The target is a DUF3037 domain-containing protein from Spirosoma.

Target sequence: MSSNYAGIQHILDDLDKNSFISQYDVLKYEHTTVKFQLRLQIKFIDQSVLFTNEYIGSTIRKYAFHWQQFDNQSIIRWDNAPHFPKLSSFPHHKHDYRQALEIVTDSVDISLVEVLTYIHNQLTNL

Starting antibody Fv, numbered sequentially along each chain (H: heavy, L: light; target residues have no prefix): VH: QVQLVESGGGVVQPGRSLRLSCAASGFTFSNYIMHWVRQTTGKGLEWVAIIGVNGYIKYYADSVKGRLTISRDNSKNTLYLQMNSLRVEDTALYYCARMVVYPEVGGVALDIWGQGTMVTVSS VL: DIQMTQSPSTLSASVGDRVTITCRASQSIKSKLAWYQQKPGKAPNLLIYKASNLQSGVPSRFSGSGSGTEFTLTISSLQPDDFATYYCQQQYNGYTFGQGTRVEIK

This is the structural model for those sequences.
């Protein structure tokens, strides 16, 4: 495990430079020779919040990225818990709560940077 | 050419309702996060509410939460503030404002403001 | 909630004076602060974003500085057009304004 386990300072510098982030908190950080874990709470300029949980072990990456309104109404969740075996992207998937019913669709093995880019585009309608 | 014009202010009794409108022109309204800000002689500028570009995400100052509701209709280029259960302390000049994002340097600001619409709450 | 305190509340100055207005936050807001100018009967105008960046069209005699909890707006040589009320606004958690500083002619 090498560059994917870069120290937290690089991640925090990127968050500090992001014009769409008003505030963030590090809820958990652990980086050892065998694992990386990072939990963040990120508040955006529209006051929506992203909760992140990333774990990288020797053979597995687990993640959940949960974007919600300030009042806890869910917007979108990306995760790779193995609950949807019929999706072509299994175990990776996206929950979309913006419709009357939750919709679960295919998703890539998504990174924090890609999630932040998606949210940025939603905040600007790009 | 970029312009915001508020309307719907007036004199009302406590406990009544008003709906303010803000008509936008000269820019792509649906691309911008919008705010309401109010002003009194005693308190100066007071931030009231923010709404996301799609109208989905909304956030309010504690002083108005539960009584005032921000909304937008992007097809009409119009921002709204529904004001219910009005109190004397809601008496103010109400501005709508556009938020701009500065991606190169970072940061945000309210770069375009309307001229305001006056709300007076008195018995 | 983040409270913003401006000082002074009012200052009197002459054309050509150097004017400094201070804004203090109750907790660190990093550099997430804007400054606005408001003339009587007019809407506010943006002067400074992200503590120190001059908005397009704003004269270079205006400058902003500071980070964390202490911020200043400086007018290097006051002009007749600069007699106005000035507001800071934090943008770190919510969008709270300071109470304003009125700059008036001596």
């Amino acid at each position: 495990m090498s560059s994917n386990y870069a120290g937290i300072q690089h991640i925090l510098d990127d968050l500090d430079k992001n014009s769409f982030i008003s505030q963030y908190d590090v809820l958990k950080y652990e980086h050892t020779t065998v694992k990386f874990q990072l939990r963040l709470q990120i508040k955006f300029i529209d006051q929506s919040v992203l909760f992140t949980n990333e774990y990288i072990g020797s053979t597995i990456r687990k993640y959940a990225f949960h974007w919600q309104q300030f009042d806890n109404q869910s917007i979108i969740r990306w995760d790779n818990a193995p609950h949807f075996p019929k999706l072509s992207s299994f175990p990776h998937h996206k929950h979309d709560y913006r419709q009357a019913l939750e919709i679960v669709t295919d998703s890539v093995d998504i990174s924090l940077v890609e999630v932040l880019t998606y949210i940025h585009n939603q905040l600007t309608n790009l | 050419q970029v312009q915001l014009v508020e309307s719907g202010g007036g004199v009302v009794q406590p406990g009544r309702s008003l709906r303010l409108s803000c008509a936008a022109s000269g820019f792509t309204f649906s691309n911008y996060i919008m705010h309401w800000v109010r002003q009194t002689t005693g308190k100066g500028l007071e931030w009231v509410a923010i709404i996301g570009v799609n109208g989905y995400i909304k956030y309010y100052a504690d002083s108005v939460k539960g009584r005032l509701t921000i909304s937008r209709d992007n097809s009409k280029n119009t921002l709204y503030l529904q004001m219910n259960s009005l109190r004397v302390e809601d008496t103010a000049l109400y501005y709508c404002a556009r938020m701009v994002v500065y991606p190169e340097v970072g940061g945000v600001a309210l770069d375009i403001w309307g001229q305001g619409t006056m709300v007076t709450v008195s018995s | 909630d983040i409270q913003m305190t401006q000082s002074p509340s009012t200052l009197s100055a002459s054309v050509g004076d150097r004017v400094t207005i201070t804004c203090r936050a109750s907790q660190s807001i990093k550099s997430k602060l804007a400054w606005y100018q408001q003339k009587p009967g007019k809407a506010p105008n943006l002067l400074i974003y992200k503590a120190s960046n001059l908005q397009s069209g704003v004269p270079s005699r205006f400058s902003g500085s500071g980070s964390g909890t202490e911020f200043t707006l400086t007018i290097s040589s006051l002009q007749p057009d600069d007699f106005a009320t000035y507001y800071c606004q934090q943008q770190y958690n919510g969008y709270t304004f300071g109470q304003g500083t009125r700059v008036e002619i001596k």

All structures and effects on binding described here come from computer prediction, not from experiments.

## Variant 1: three loops

What do H:Ile50Leu, H:Tyr102Ala and L:Gly94Leu do together? H:Ile50 (CDR-H2) grazes Ile45 and Asp46, H:Tyr102 (CDR-H3) makes a backbone hydrogen bond to Ser19, and L:Gly94 (CDR-L3) brushes Gln47.

Result: The variant ranks lower than the starting design, which remains the reference. H:Leu50 rests against Asp46 and L:Leu94 adds little, while H:Ala102 loses steady contact, possibly the main cost.

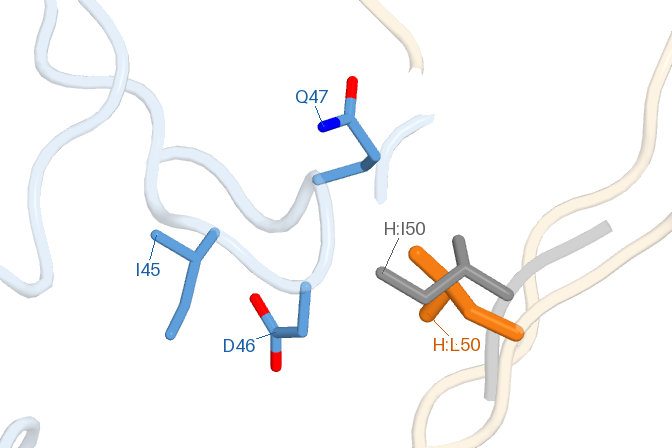
H:Ile50Leu near Ile45, Asp46 and Gln47, with the old side chain gray, the new one orange and target residues blue. Throughout, dashed lines are the polar contacts of just the one model drawn; the text follows the consensus of the predictions, so the two can differ.

## Variant 2: a hydroxyl

Does H:Tyr56Phe matter? This CDR-H2 tyrosine lies against Gln69, Ile75 and Arg98, and its backbone hydrogen-bonds to Gln69.

Result: The rank is essentially unchanged, and the reference stays. Phenylalanine keeps the bond and the packing with Ile75 and Arg98, so the hydroxyl seems dispensable.

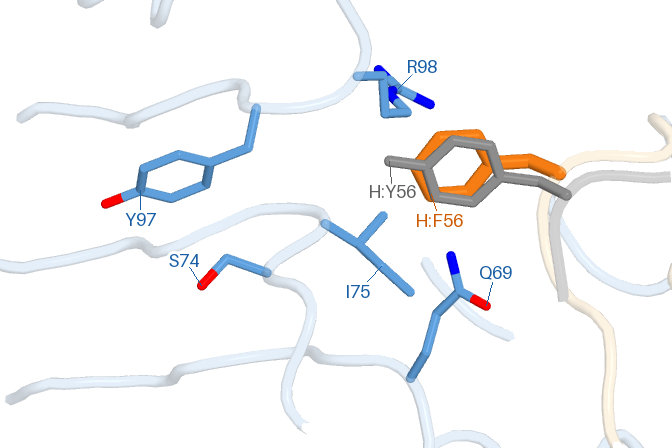
H:Tyr56Phe near Gln69, Ile75 and Arg98.

## Variant 3: two heavy-chain loops

What about H:Tyr59His with H:Pro103Glu? H:Tyr59 (CDR-H2) contacts Gln47 and Phe70, and H:Pro103 (CDR-H3) skims Ser19.

Result: The pair is computed to be favorable and becomes the reference. Histidine keeps both contacts, while H:Glu103 meets Phe20 and bonds to Ser19 through its backbone. H:Ile50 also gains Asp46, and L:Tyr95 gains Gln47. Replacing proline frees a backbone NH, which may help, though neither mutation is tested alone.

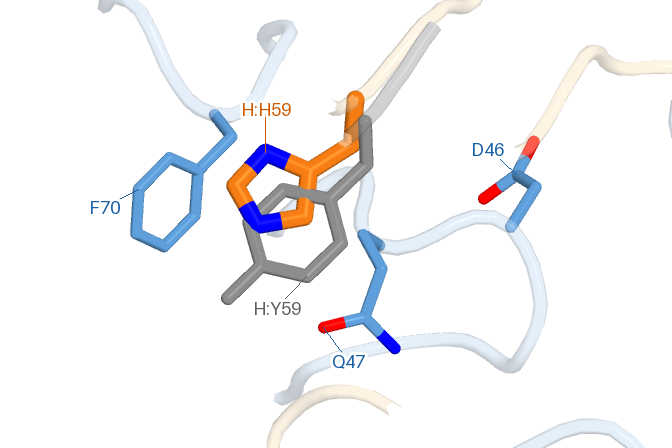
H:Tyr59His near Gln47 and Phe70.

## Variant 4: CDR-H1 and CDR-L3

How do H:Asn31Arg, L:Asn93Ser and L:Gly94Ser fare? H:Asn31 grazes Thr124 and Asn125, L:Asn93 hydrogen-bonds to Lys43, and the L:Gly94 backbone now bonds to Gln47.

Result: This variant ranks higher, and all three mutations carry forward. The serines keep both bonds, and H:Arg31 only brushes Thr124 and Leu126. These contacts do not explain the gain, though replacing glycine might steady the loop.

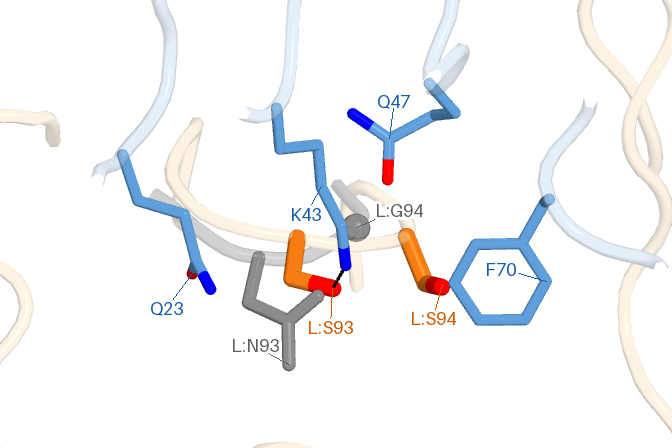
L:Asn93Ser and L:Gly94Ser near Lys43 and Gln47.

## Variant 5: a polar swap

What does H:Ile33Gln do? This CDR-H1 isoleucine sits against the target loop residues Ile45 and Asp46.

Result: It is computed to be strongly unfavorable and is dropped. The complex can no longer be modelled reliably. A polar amide is probably a poor partner for hydrophobic Ile45.

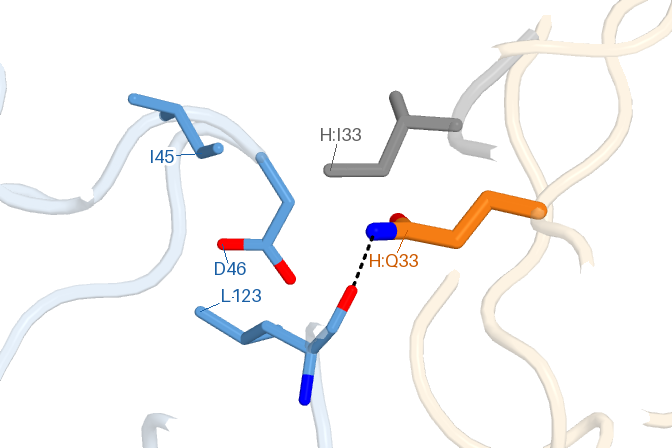
H:Ile33Gln near Ile45, Asp46 and Leu123.

## Variant 6: a smaller side chain

How does L:Tyr92Thr compare? The CDR-L3 tyrosine leans on Gln23 and makes a backbone hydrogen bond to Ser22, both in a target strand.

Result: Threonine ranks higher and joins the reference. Its backbone bonds to both Ser22 and Gln47, and H:Ile50 gains Gln47, although H:Asn54 loses a bond to Asn125. The compact, beta-branched side chain may position the loop better.

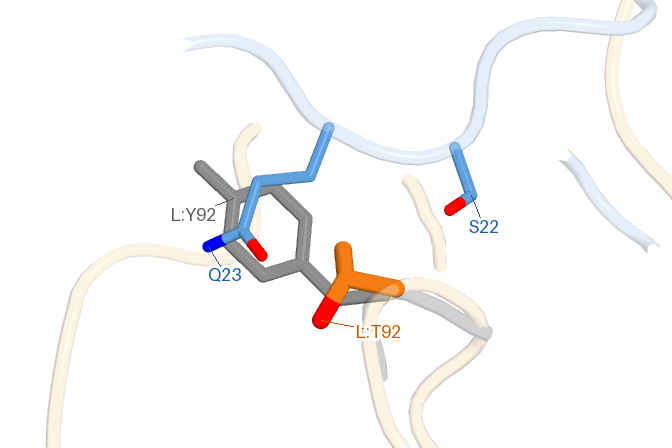
L:Tyr92Thr near Ser22 and Gln23.

## Variant 7: both third loops

What follows from H:Gly106Arg, L:Thr92Leu and L:Tyr95Val? H:Gly106 skims Ser19, and L:Thr92 bonds to Ser22 and Gln47. L:Tyr95 hydrogen-bonds to the Ile45 backbone and rests on Gln47.

Result: The variant ranks far lower and is discarded. H:Arg106 reaches the Asp16 backbone, Lys17 and Ser19, but the L:Lys30 salt bridge to Asp16 and some CDR-H3 packing disappear, suggesting crowding. L:Leu92 meets Gln23 but loses the Gln47 bond, and L:Val95 loses steady contact.

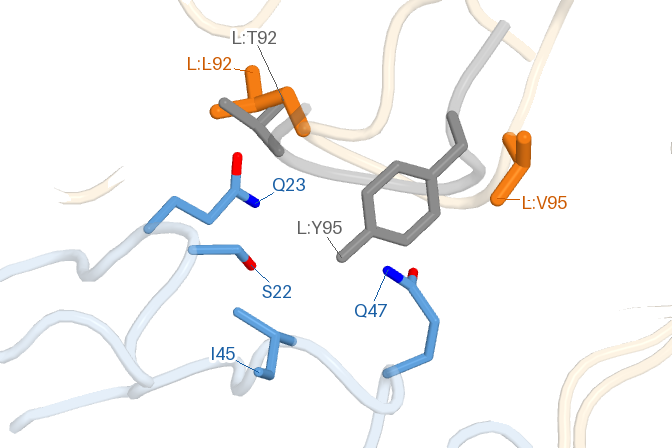
L:Thr92Leu and L:Tyr95Val near Ser22, Gln23, Ile45 and Gln47.

## Variant 8: two light-chain loops

What happens with L:Lys30Gly and L:Ser93Asn? L:Lys30 (CDR-L1) forms a salt bridge with helical Asp16, while L:Ser93 sits against Lys43 and bonds to it.

Result: The pair is computed to be unfavorable, so the reference stands. Asparagine keeps the Lys43 bond, but glycine makes no steady contact and H:Ile50 loses Gln47. The missing charge pair is a plausible cause.

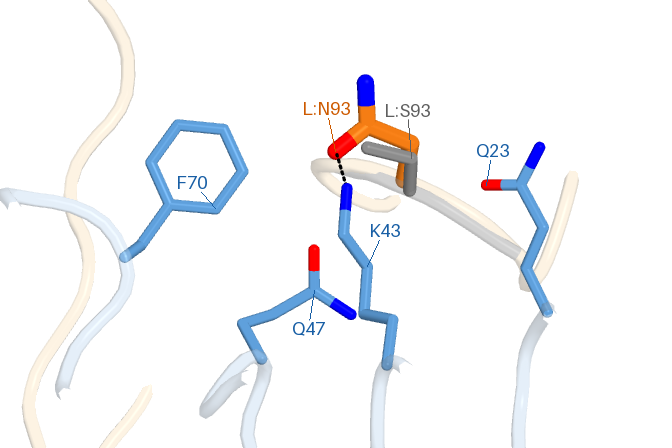
L:Ser93Asn near Lys43 and Gln47.

## Variant 9: a charge in CDR-H2

Does H:Lys58Gln make a difference? The lysine hydrogen-bonds to Gln69 through its backbone.

Result: The rank is about level, and lysine stays. Glutamine makes the same backbone bond, so the charge appears unimportant.

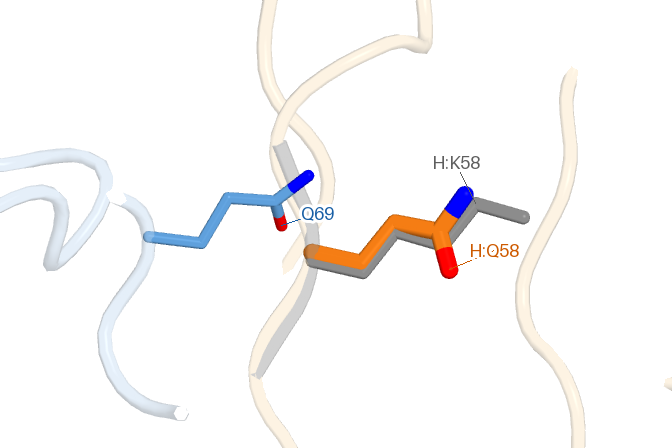
H:Lys58Gln near Gln69.

## Variant 10: aromatic rings

How does the set H:Tyr56Phe, L:Lys32Phe and L:Thr92Tyr perform? H:Tyr56 contacts Gln69, Ile75 and Arg98. L:Lys32 (CDR-L1) bonds to the Ile21 backbone and touches Ser22, and L:Thr92 bonds to Ser22 and Gln47.

Result: It ranks much lower and is set aside. H:Phe56 adds Tyr97 and L:Tyr92 bonds to Gln23, but the earlier bonds from both light-chain positions vanish, and H:Ile33 loses Ile45 and Asp46. Since H:Tyr56Phe alone was neutral, the light-chain rings are the likelier cause.

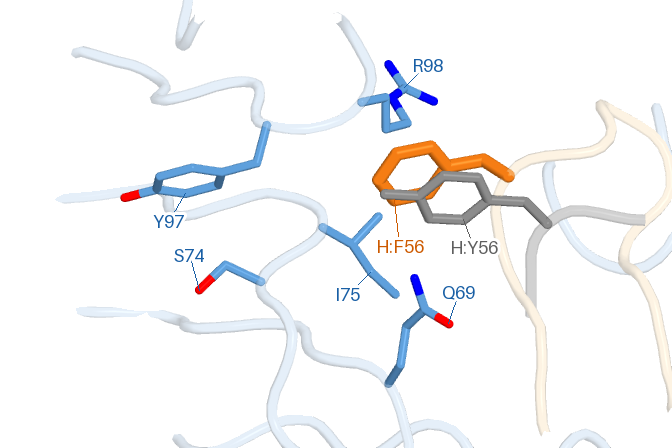
H:Tyr56Phe near Gln69, Ile75, Tyr97 and Arg98.

## Variant 11: CDR-H2 and CDR-L3

What about H:Asn54Gly, H:Tyr56Phe and L:Tyr95Ile? H:Asn54 grazes Asn125, H:Tyr56 contacts Gln69, Ile75 and Arg98, and L:Tyr95 engages Ile45 and Gln47.

Result: The combination is computed to be unfavorable and is not kept. H:Phe56 retains its contacts, while H:Gly54 has no steady ones. L:Ile95 still touches Gln47 but lacks a hydroxyl for the Ile45 backbone. L:Gln91 bonds there instead, in a reshuffle of light-chain bonds that apparently fails to compensate.

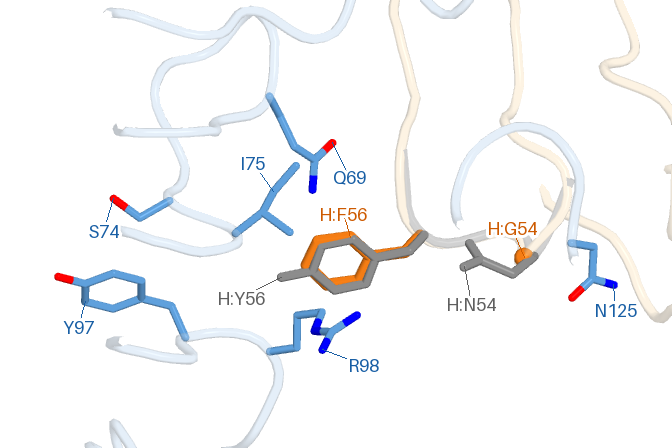
H:Tyr56Phe and H:Asn54Gly near Gln69, Ile75, Arg98 and Asn125.

## Variant 12: one lysine in, one out

What do H:Ile57Lys and L:Lys32Ser do? H:Ile57 (CDR-H2) nestles among Asp46, Ser48, Trp67 and Ile75, and L:Lys32 engages Ile21 and Ser22.

Result: The variant falls far lower in rank and is dropped. No reliable binding arrangement emerges. Putting charge in a partly hydrophobic site could be responsible, as could shortening the side chain that reaches Ile21.

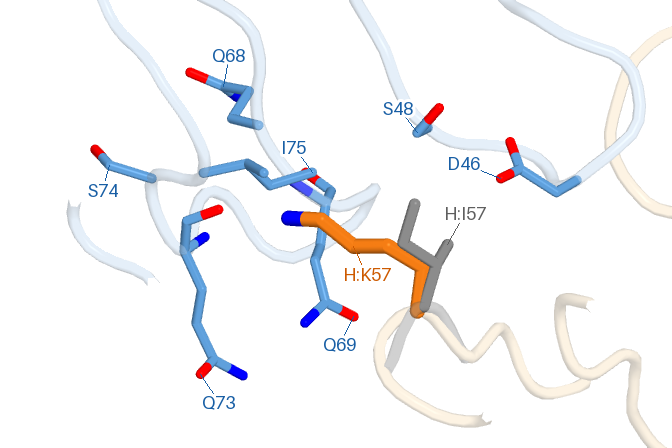
H:Ile57Lys, overlaid on the earlier design's pose, near Asp46, Ser48 and Ile75.

## Variant 13: near Asn125 and Ile45

How do H:Ser30Tyr, H:Asn54Ser and L:Tyr95Gln fare? H:Ser30 (CDR-H1) makes a backbone bond to Asn125, which H:Asn54 brushes. L:Tyr95 engages Ile45 and Gln47.

Result: They rank lower, leaving the reference in place. H:Tyr30 keeps its bond and adds packing with Asn125, and H:Ser54 stays peripheral. L:Gln95 only skims its neighbors, again suggesting that tyrosine's reach and hydroxyl matter.

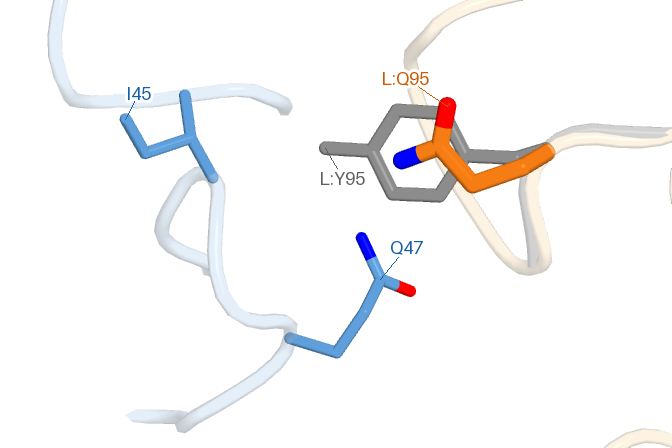
L:Tyr95Gln near Ile45 and Gln47.

## Variant 14: related side chains

What comes of H:Arg31Lys, H:Tyr102Phe and L:Thr92Ile? H:Arg31 grazes Thr124 and Leu126. Backbone bonds link H:Tyr102 to Ser19, and L:Thr92 to Ser22 and Gln47.

Result: The computed effect is roughly neutral, and the reference holds. H:Lys31 gains a bond to the Asn125 backbone while H:Phe102 loses its bond, perhaps an even trade. L:Ile92 keeps both bonds and touches Gln23, consistent with beta-branching suiting this position.

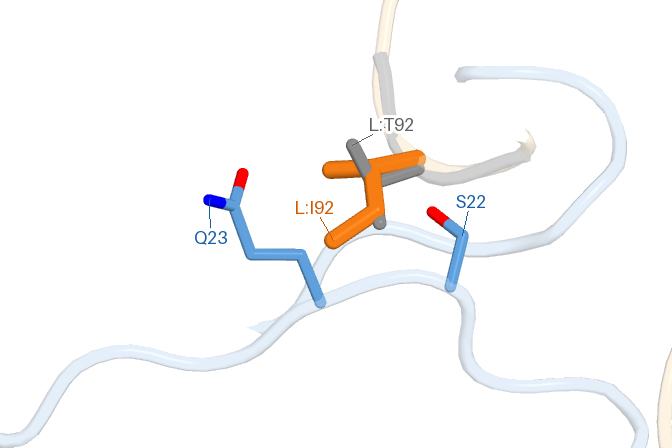
L:Thr92Ile near Ser22 and Gln23.

## Variant 15: larger side chains

What happens with H:Ile57Trp, H:Gly106Arg and L:Ser94Ile? H:Ile57 contacts Asp46, Ser48, Trp67 and Ile75, H:Gly106 skims Ser19, and the L:Ser94 backbone bonds to Gln47.

Result: The set is computed to be highly unfavorable and is discarded. The antibody cannot be placed with confidence. Added bulk is a likely cause, but any of the three could contribute.

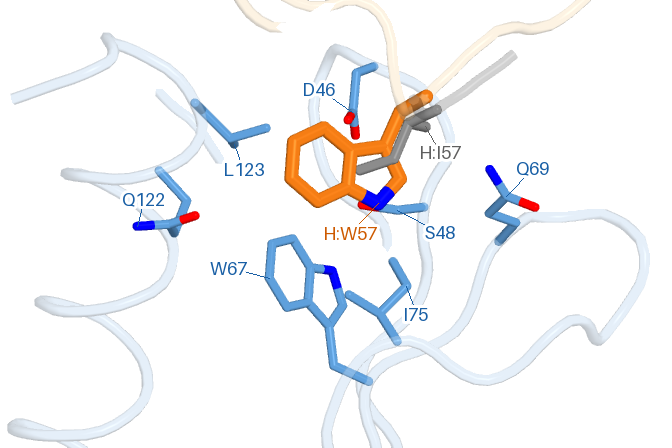
H:Ile57Trp near Asp46, Ser48, Trp67 and Ile75.

## Variant 16: arginine in CDR-H2

What does H:Ile57Arg do alone? The isoleucine sits among Asp46, Ser48, Trp67 and Ile75.

Result: Arginine ranks lower and is not adopted. It keeps those contacts and adds a salt bridge to Asp46 and a bond to the Gln122 backbone, while H:Ile50 loses Gln47. The cost of burying a long, charged side chain may outweigh the new bonds.

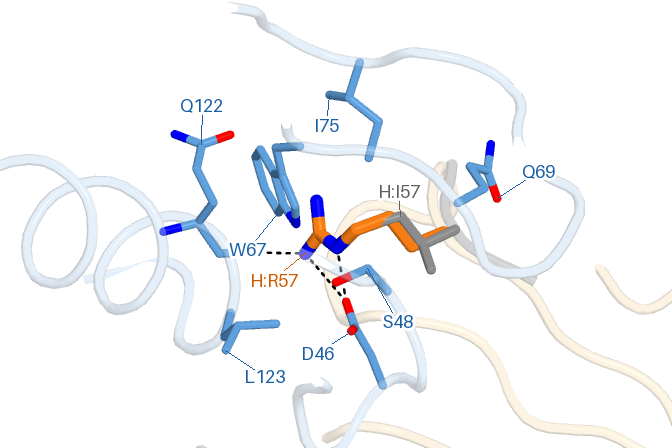
H:Ile57Arg near Asp46, Trp67, Ile75 and Gln122.

## What the predictions favor

The best design is variant 6, which ranks far higher than the start and has a confidently predicted interface. It carries H:Asn31Arg, H:Tyr59His, H:Pro103Glu, L:Tyr92Thr, L:Asn93Ser and L:Gly94Ser.

Final sequence: VH: QVQLVESGGGVVQPGRSLRLSCAASGFTFSRYIMHWVRQTTGKGLEWVAIIGVNGYIKHYADSVKGRLTISRDNSKNTLYLQMNSLRVEDTALYYCARMVVYEEVGGVALDIWGQGTMVTVSS VL: DIQMTQSPSTLSASVGDRVTITCRASQSIKSKLAWYQQKPGKAPNLLIYKASNLQSGVPSRFSGSGSGTEFTLTISSLQPDDFATYYCQQQTSSYTFGQGTRVEIK

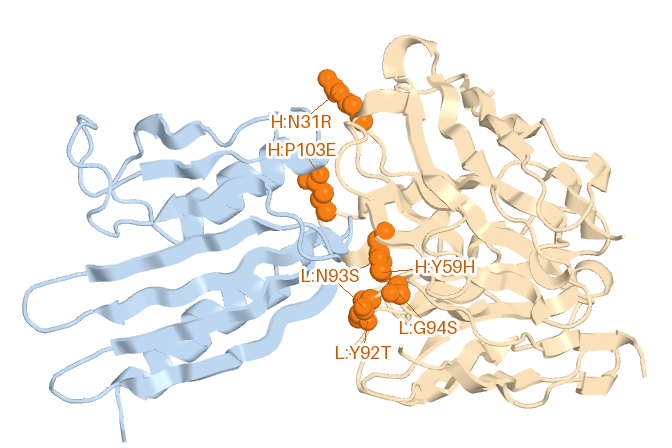
The final complex, with the target pale blue, the binder pale orange and mutated side chains as orange spheres.

The predictions favor hydrophobic cover for Ile45, supplied by H:Ile33, H:Met99 and H:Val108, and a compact nonpolar residue at H:57 against Trp67 and Ile75. Either tyrosine or phenylalanine serves at H:56. Backbone bonds to Ser19, Ser22, Gln47 and Gln69 surround this core, and a small, beta-branched residue at L:92 appears to support them.

Evidence from combined mutations also favors keeping L:Tyr95 for the Ile45 backbone, L:Lys30 for Asp16 and L:Lys32 for Ile21. The predictions argue against glutamine at H:33, long or charged side chains at H:57 and, less directly, arginine at H:106, even where these add contacts.